The target is a Mucilaginibacter protein containing a transcription elongation factor GreA/GreB C-terminal domain.

Target sequence: MRTIPLILTKEEYKLLTDQYESVTTPVFNKQKLFQELKDAKIVGPQSMPLNVVSSNSDVLIWNINKNQTFSISIVAEDSPERGTNKIRVTDPIVVALLGYPAGAMTEWEMKDGINKFKVISVGQGRVDDALAGHHRS

Starting minibinder sequence: GEIDYDEVRRVVRRAYRERDRPGGRRRIRRARRMVRRALFQALDEPPEDPDRFPELLALLEFLSMLQ

Modelled complex:
């Protein structure tokens, strides 16, 4: 039984559509994208739940096949941010997890075969410097 | 505007039928753009027939295999 549909912004949906159309996308991934894109829920960016992987998220990920846990900070393709864990939204690991909530598991075909991933936790991206200047409390 | 699904299908069929004629690749790219536009418009205004959205996705995949 298909469970909870992905939650995506319109821009994220377009990104996944690009991957769906790409001739280099493995058949396994195209079949998953068809189902995901068919059932997706579209939200505005301000309505994105805090526990859903989005284009600005910090994500803790467990690769079950390799028993490896790692984190990434998802950045826009045109972001000036650089770093070892700054991963562009078009990277296969981001495409695999976009729109999934914390606790979800999914399979994705990587270069080394089909891997199962679990989203351990989702944090929202960069702290805005403007928020640091607020005298709220 | 409302999506004209019959027109979308006609454009896709023509692009396929004439794919080996001069301009065939351009016609396929144009058909893909039309289907993509229809798909994204359907996100904003979901069609009443539930089969329309999966049909657009299937047409998009079909066209991608012709590039």
């Amino acid at each position: 039984m298909r469970t909870i549909p992905l939650i995506l912004t319109k821009e994220e949906y377009k990104l996944l559509t690009d991957q769906y159309e790409s001739v280099t996308t493995p058949v396994f991934n195209k079949q998953k994208l068809f189902q995901e894109l068919k059932d997706a829920k579209i939200v505005g960016p301000q309505s994105m739940p805090l526990n859903v992987v989005s284009s600005n998220s910090d994500v803790l990920i467990w690769n079950i096949n390799k028993n490896q846990t790692f984190s990434i900070s998802i950045v826009a393709e045109d972001s000036p941010e650089r770093g070892t864990n700054k991963i562009r939204v078009t990277d296969p690991i981001v495409v695999a997890l976009l729109g999934y909530p914390a606790g979800a598991m999914t399979e994705w075909e990587m270069k080394d075969g089909i891997n199962k991933f679990k989203v351990i936790s989702v944090g929202q991206g960069r702290v805005d410097d403007a928020l640091a200047g607020h005298h709220r409390s | 505007g409302e999506i004209d699904y019959d027109e979308v299908r006609r454009v896709v069929r023509r692009a396929y039928r004439e794919r080996d004629r001069p301009g065939g690749r351009r016609r396929i790219r144009r058909a893909r753009r039309m289907v993509r536009r229809a798909l994204f418009q359907a996100l904003d205004e979901p069609p009443e027939d539930p089969d329309r959205f999966p049909e657009l996705l299937a047409l998009l995949e079909f066209l991608s295999m012709l590039q």

All structures and binding effects described here come from computational prediction, and none has been measured.

## Round 1: L43A and L57M

The starting minibinder is the first parent sequence. L43A shortens a helix 2 leucine that touches target Tyr13 and Ile42, while L57M replaces a helix 3 leucine nestled among target Tyr20, Phe34, Leu37 and Lys38. The modelled interaction gets much weaker, and the parent sequence stays. Ala43 no longer reaches Ile42, Met57 loses Lys38 and a backbone hydrogen bond to Tyr20, and binder Asp44 loses its salt bridge to target Lys10. Shape seems to matter here as well as hydrophobicity.

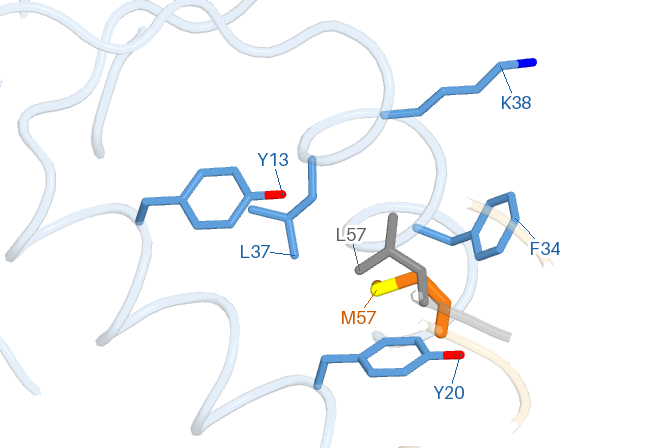
L57M with the old side chain in gray, the new one in orange, and target Tyr13, Tyr20, Phe34, Leu37 and Lys38 in blue. Dashes in these pictures mark polar contacts in a single prediction; some don't hold up in repeat predictions, and the text doesn't count them.

## Round 2: F40Q and A58S

F40Q replaces a helix 2 ring lying against target Tyr13, Lys14 and Thr17. A58S alters a helix 3 residue that only grazes target Tyr20 and Phe34. The variant ranks far lower and is dropped. It has no reliable placement on the target, so new contacts are unknown, but lost aromatic packing is a plausible cause.

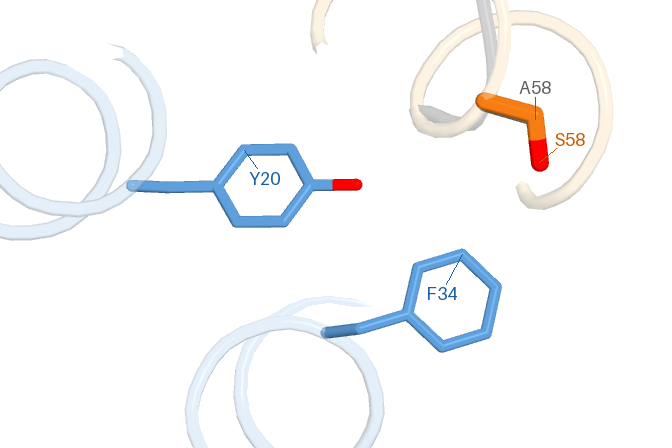
A58S near target Tyr20 and Phe34, with the variant overlaid on the parent's pose.

## Round 3: L60H and E61M

Both edits fall in helix 3, where Leu60 rests against target Glu21 and Glu61 touches and hydrogen-bonds to target Tyr20. The pair is predicted to be strongly deleterious and is not kept. His60 gains a hydrogen bond to Glu21, and Met61 contacts target Tyr20 and Phe34, but binder Arg36, Leu39 and Phe53 each lose some packing. Local gains may come at the expense of the wider fit.

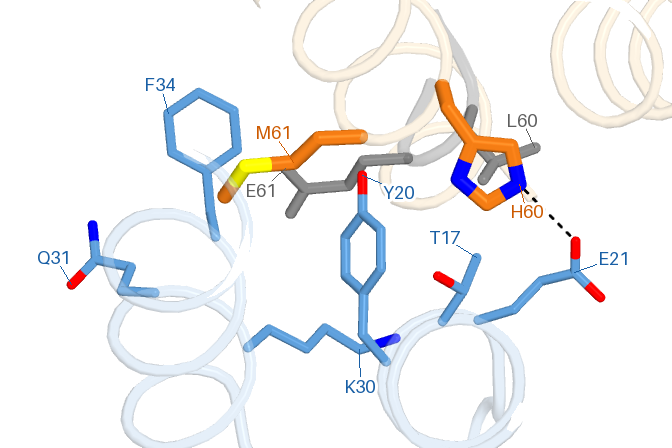
E61M and L60H with target Thr17, Tyr20, Glu21, Lys30, Gln31 and Phe34.

## Round 4: F53L and S64N

In helix 3, F53L replaces a ring touching target Tyr13 and Lys38, and S64N enlarges a serine beside target Glu21. This design ranks well below the parent sequence. Leu53 makes no lasting contact, Asn64 moves to target Tyr20, and binder Asp44 switches its salt bridge from target Lys10 to Lys14. Such scattered changes suggest that the binder settles into a less favorable position.

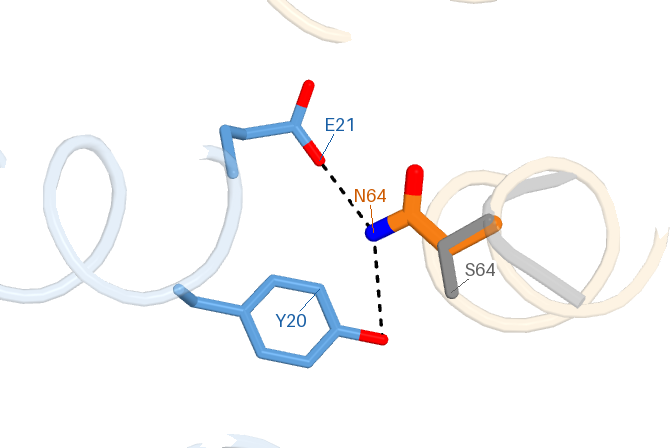
S64N beside target Tyr20 and Glu21, with the old binder overlaid on the new pose.

## Round 5: R36Q and F40S

Binder Arg36, in helix 2, forms salt bridges with target Asp18 and Glu21. One turn along, Phe40 covers target Tyr13, Lys14 and Thr17. With both replaced, the modelled interaction gets far weaker, and the edits are discarded. No dependable complex emerges. Glutamine lacks the positive charge and serine the broad nonpolar face, so either loss could be responsible.

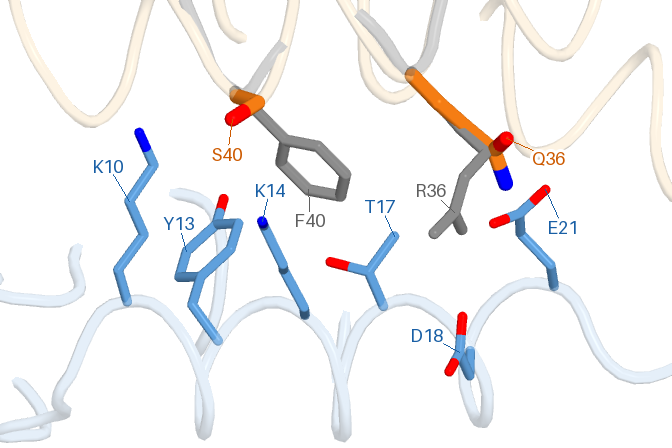
R36Q and F40S overlaid on the parent's pose, with target Lys10, Tyr13, Lys14, Thr17, Asp18 and Glu21.

## Round 6: L43E and Q67Y

L43E puts an acid where leucine meets target Tyr13 and Ile42. Q67Y changes the binder's terminal residue, which touches target Val23 and hydrogen-bonds to the backbone of target Glu21. The combination is predicted to be highly deleterious, leaving the parent sequence in place. Its binding geometry is uncertain, though pressing a carboxylate against a nonpolar patch probably carries a desolvation cost.

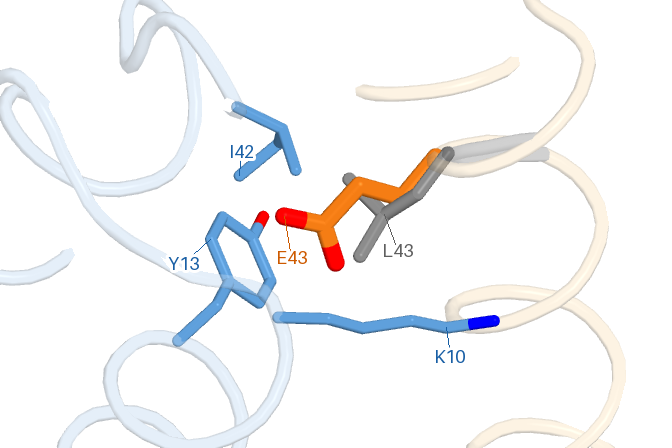
L43E overlaid on the parent's pose, near target Lys10, Tyr13 and Ile42.

## Round 7: L60V and S64Y

Binder Leu60 and Ser64 both lean on target Glu21, and these edits shrink the first and enlarge the second. The result ranks much lower and is set aside. The prediction yields no trustworthy contacts. Tyrosine may be too bulky for the space, and valine is less suited to a helix than leucine.

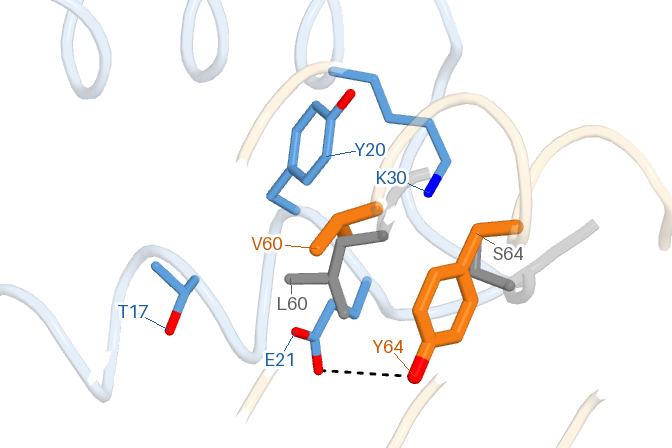
S64Y and L60V with target Thr17, Tyr20, Glu21 and Lys30.

## Round 8: L57Y and L60S

L57Y introduces a ring where leucine fits among target Tyr20, Phe34, Leu37 and Lys38, and L60S puts a small polar group where leucine meets target Glu21. A much weaker modelled interaction follows, so neither edit is retained. The binder cannot be placed with confidence. Crowding at position 57 and reduced packing at 60 are both possible explanations.

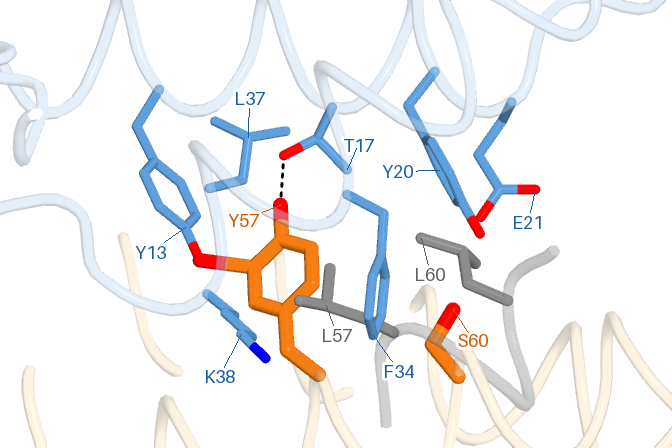
L57Y and L60S with target Tyr13, Thr17, Tyr20, Glu21, Phe34, Leu37 and Lys38.

## Round 9: R32H and R36T

These edits replace helix 2 arginines that both form salt bridges with target Glu21, with Arg36 also reaching target Asp18. The variant falls far below the parent sequence in rank. Its orientation is unresolved, but shorter, largely uncharged side chains would be expected to complement this acidic patch poorly.

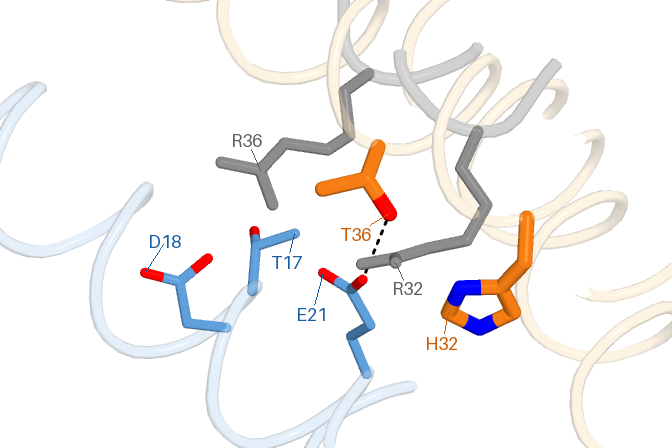
R36T and R32H with target Thr17, Asp18 and Glu21.

## Round 10: F53V and L57W

F53V trims the binder residue touching target Tyr13 and Lys38, while L57W enlarges the one contacting target Tyr20, Phe34, Leu37 and Lys38. Together they are predicted to be severely deleterious and go no further. Without a credible bound arrangement the cause is open, although tryptophan may overfill the leucine's site.

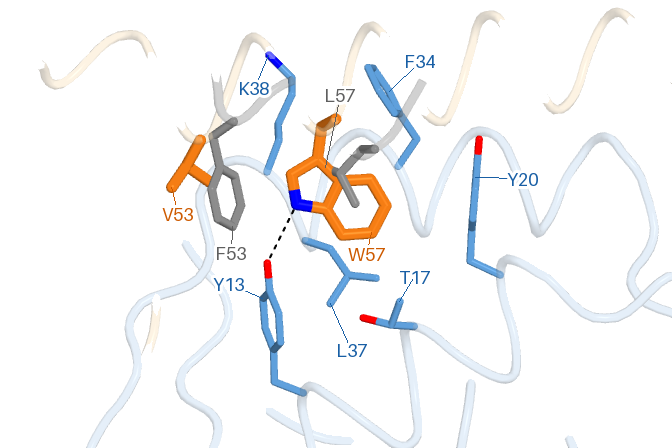
L57W and F53V with target Tyr13, Thr17, Tyr20, Phe34, Leu37 and Lys38.

## Round 11: L57M and S64Y

Two earlier edits now come together, at binder Leu57 in the patch around target Phe34 and Leu37, and at binder Ser64 next to target Glu21. The modelled interaction weakens sharply, and the parent sequence stands. No reliable contacts can be read. Both edits have also fared poorly with other partners, which casts suspicion on each without isolating either.

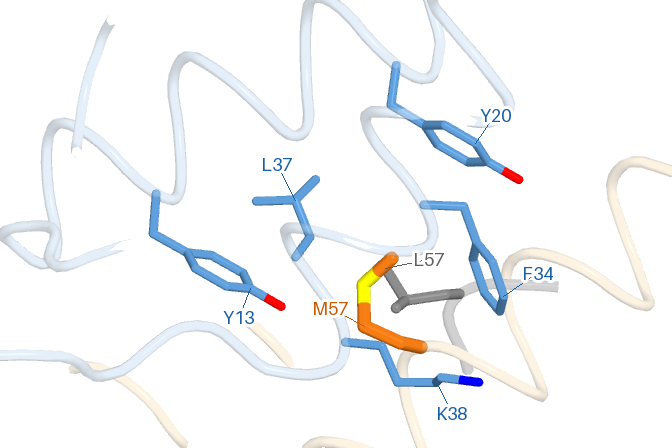
L57M with target Tyr13, Tyr20, Phe34, Leu37 and Lys38.

## Round 12: F40Q and E61V

F40Q again replaces the binder ring over target Tyr13, Lys14 and Thr17, and E61V replaces the glutamate hydrogen-bonded to target Tyr20. The pair ranks far lower and is rejected. As with every variant lacking Phe40, the binder finds no convincing position, which suggests that this ring is an anchor.

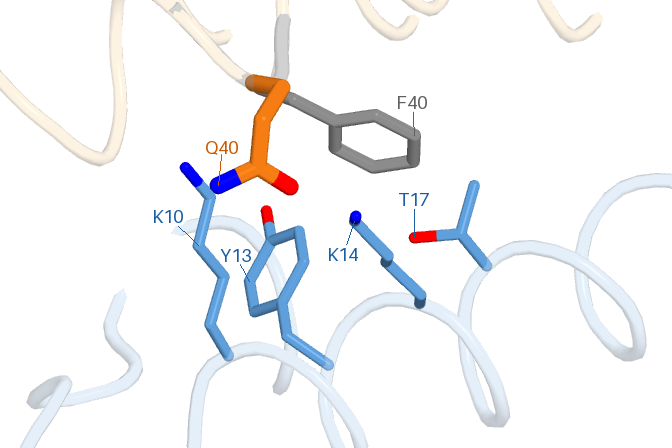
F40Q overlaid on the parent's pose, with target Lys10, Tyr13, Lys14 and Thr17.

## Round 13: E2P and G24A

E2P lies in the binder's N-terminal loop and G24A in helix 2, and neither original residue keeps contact with the target. The edits are predicted to be beneficial, and both enter the parent sequence. The new residues also stay off the interface. Elsewhere, binder Pro54 gains target Phe34 while binder Phe53 loses target Tyr13, an exchange that does not clearly explain the result. Proline restricts backbone motion and alanine favors helices more than glycine does, so a steadier fold is one possibility.

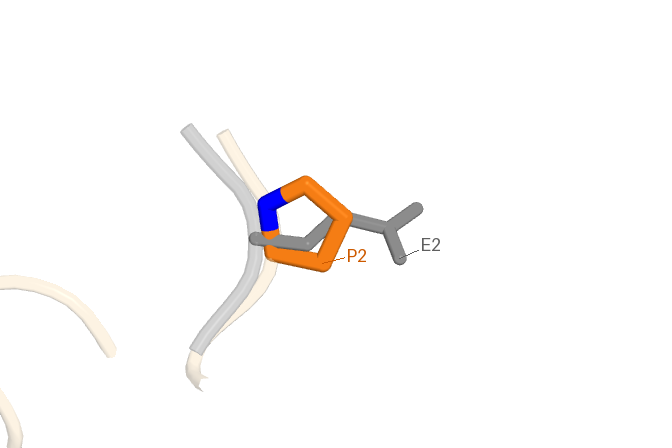
E2P, with no target residue near enough to be drawn.

## Round 14: V11A and R21G

V11A shortens a helix 1 residue and R21G removes a loop side chain, neither of which consistently touches the target. The variant ranks lower than the new parent sequence and is dropped. Ala11 and Gly21 make no steady target contacts either, but binder Pro54 loses target Phe34. Looser internal packing or a more flexible loop might affect the interface indirectly.

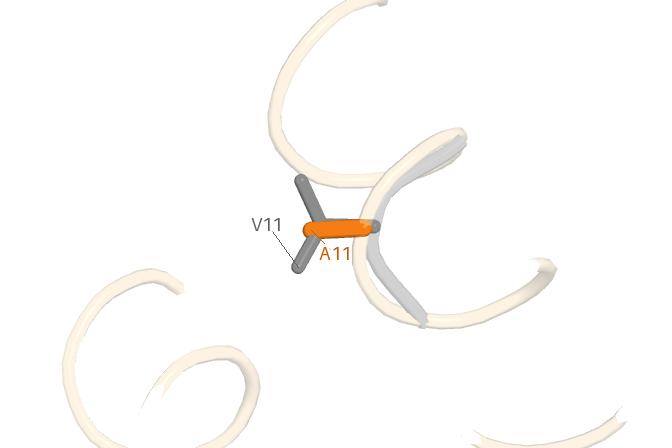
V11A, with no target residue within drawing range.

## Round 15: L43F and S64L

Both edits add bulk, where binder Leu43 meets target Tyr13 and Ile42 and where binder Ser64 meets target Glu21. The modelled interaction becomes much weaker, so the parent sequence is unchanged. Phe43 and Leu64 keep those partners and add target Lys10 and Tyr20, respectively. However, binder Phe40 loses Tyr13, and binder Phe53 and Pro54 also lose packing. The larger side chains may prop their neighbors away from the target.

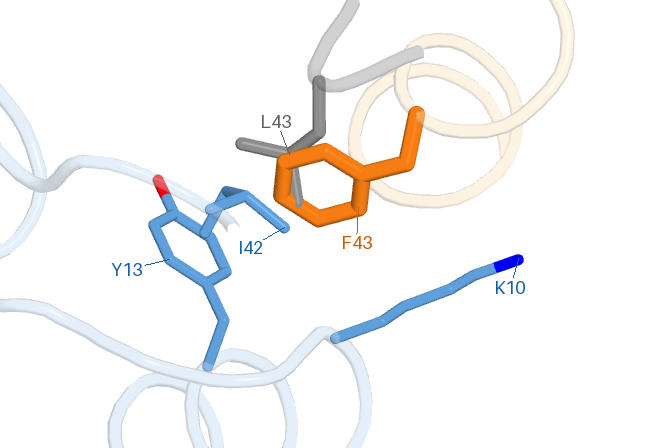
L43F with target Lys10, Tyr13 and Ile42.

## Round 16: F53I and L60V

Beta-branched residues replace binder Phe53, now touching only target Lys38, and binder Leu60, beside target Glu21. The pair is predicted to be roughly neutral and is not adopted. Ile53 merely brushes the target, Val60 contacts target Tyr20 and Glu21, and binder Glu61 trades its hydrogen bond to Tyr20 for a salt bridge with target Lys30. Tolerance of L60V here points toward S64Y as the problem in round 7, though the backgrounds differ.

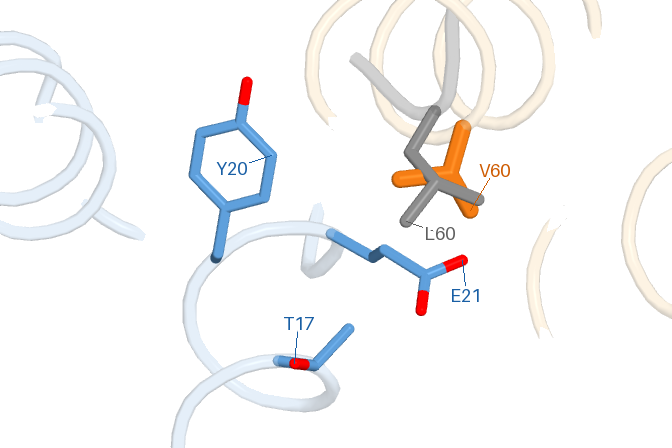
L60V with target Thr17, Tyr20 and Glu21.

## Round 17: P54V and E61F

In helix 3, P54V replaces a proline against target Phe34 and Lys38, and E61F replaces the glutamate that touches and hydrogen-bonds to target Tyr20. The modelled interaction gets stronger, and both edits are carried forward.

Val54 keeps the proline's partners. Phe61 gives up the hydrogen bond but lies against target Tyr20, Lys30 and Gln31. Nearby, binder Leu60 gains Tyr20, Ser64 hydrogen-bonds to Lys30, and Met65 reaches target Val27, while binder Leu39, Phe53 and Leu57 shed some packing. The flat ring may suit this surface, and valine may regularize the helix. Methionine and valine at position 61 appeared in much lower-ranking pairs, so either the aromatic shape or the accompanying edit could make the difference.

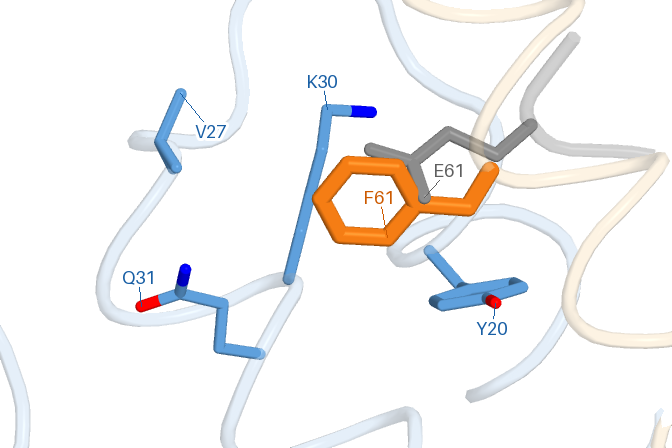
E61F with target Tyr20, Val27, Lys30 and Gln31.

## The resulting design

The best design carries E2P, G24A, P54V and E61F, and ranks far higher than the starting minibinder, with a confidently predicted interface.

Final sequence: GPIDYDEVRRVVRRAYRERDRPGARRRIRRARRMVRRALFQALDEPPEDPDRFVELLALLFFLSMLQ

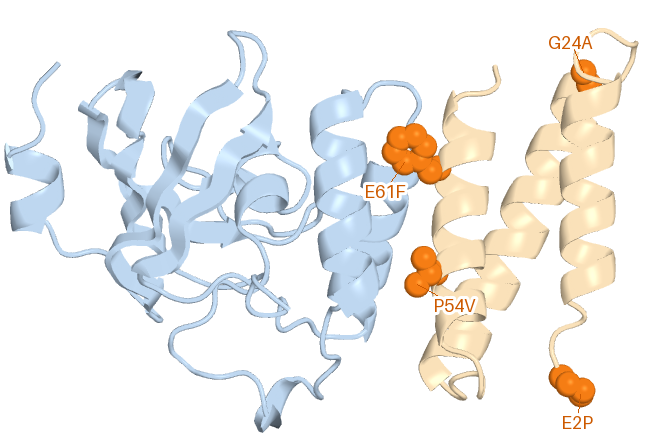
The whole final complex, with the target in pale blue, the binder in pale orange and the side chains that differ from the start as orange spheres.

On binder helix 2, the predictions favor arginines at 32 and 36 facing the acidic patch of target Asp18 and Glu21, phenylalanine at 40 over target Tyr13, Lys14 and Thr17, and leucine at 43 against target Tyr13 and Ile42. Binder Asp44, never edited, pairs with target Lys10.

On helix 3, they favor leucine at 57 against target Phe34, Leu37 and Lys38, flanked by valine at 54 and phenylalanine at 61. Position 60 appears to accept a modest aliphatic side chain, position 64 seems best left as a small serine, and Met65 extends the packing to target Val27 and Lys30.

Because edits always come in pairs, these preferences are inferences. Taken together, the predictions favor fold-steadying residues away from the interface, and argue against removing the interface arginines, making position 40 polar, resizing or charging position 43, replacing Leu57 with methionine or a large aromatic, and adding bulk at position 64.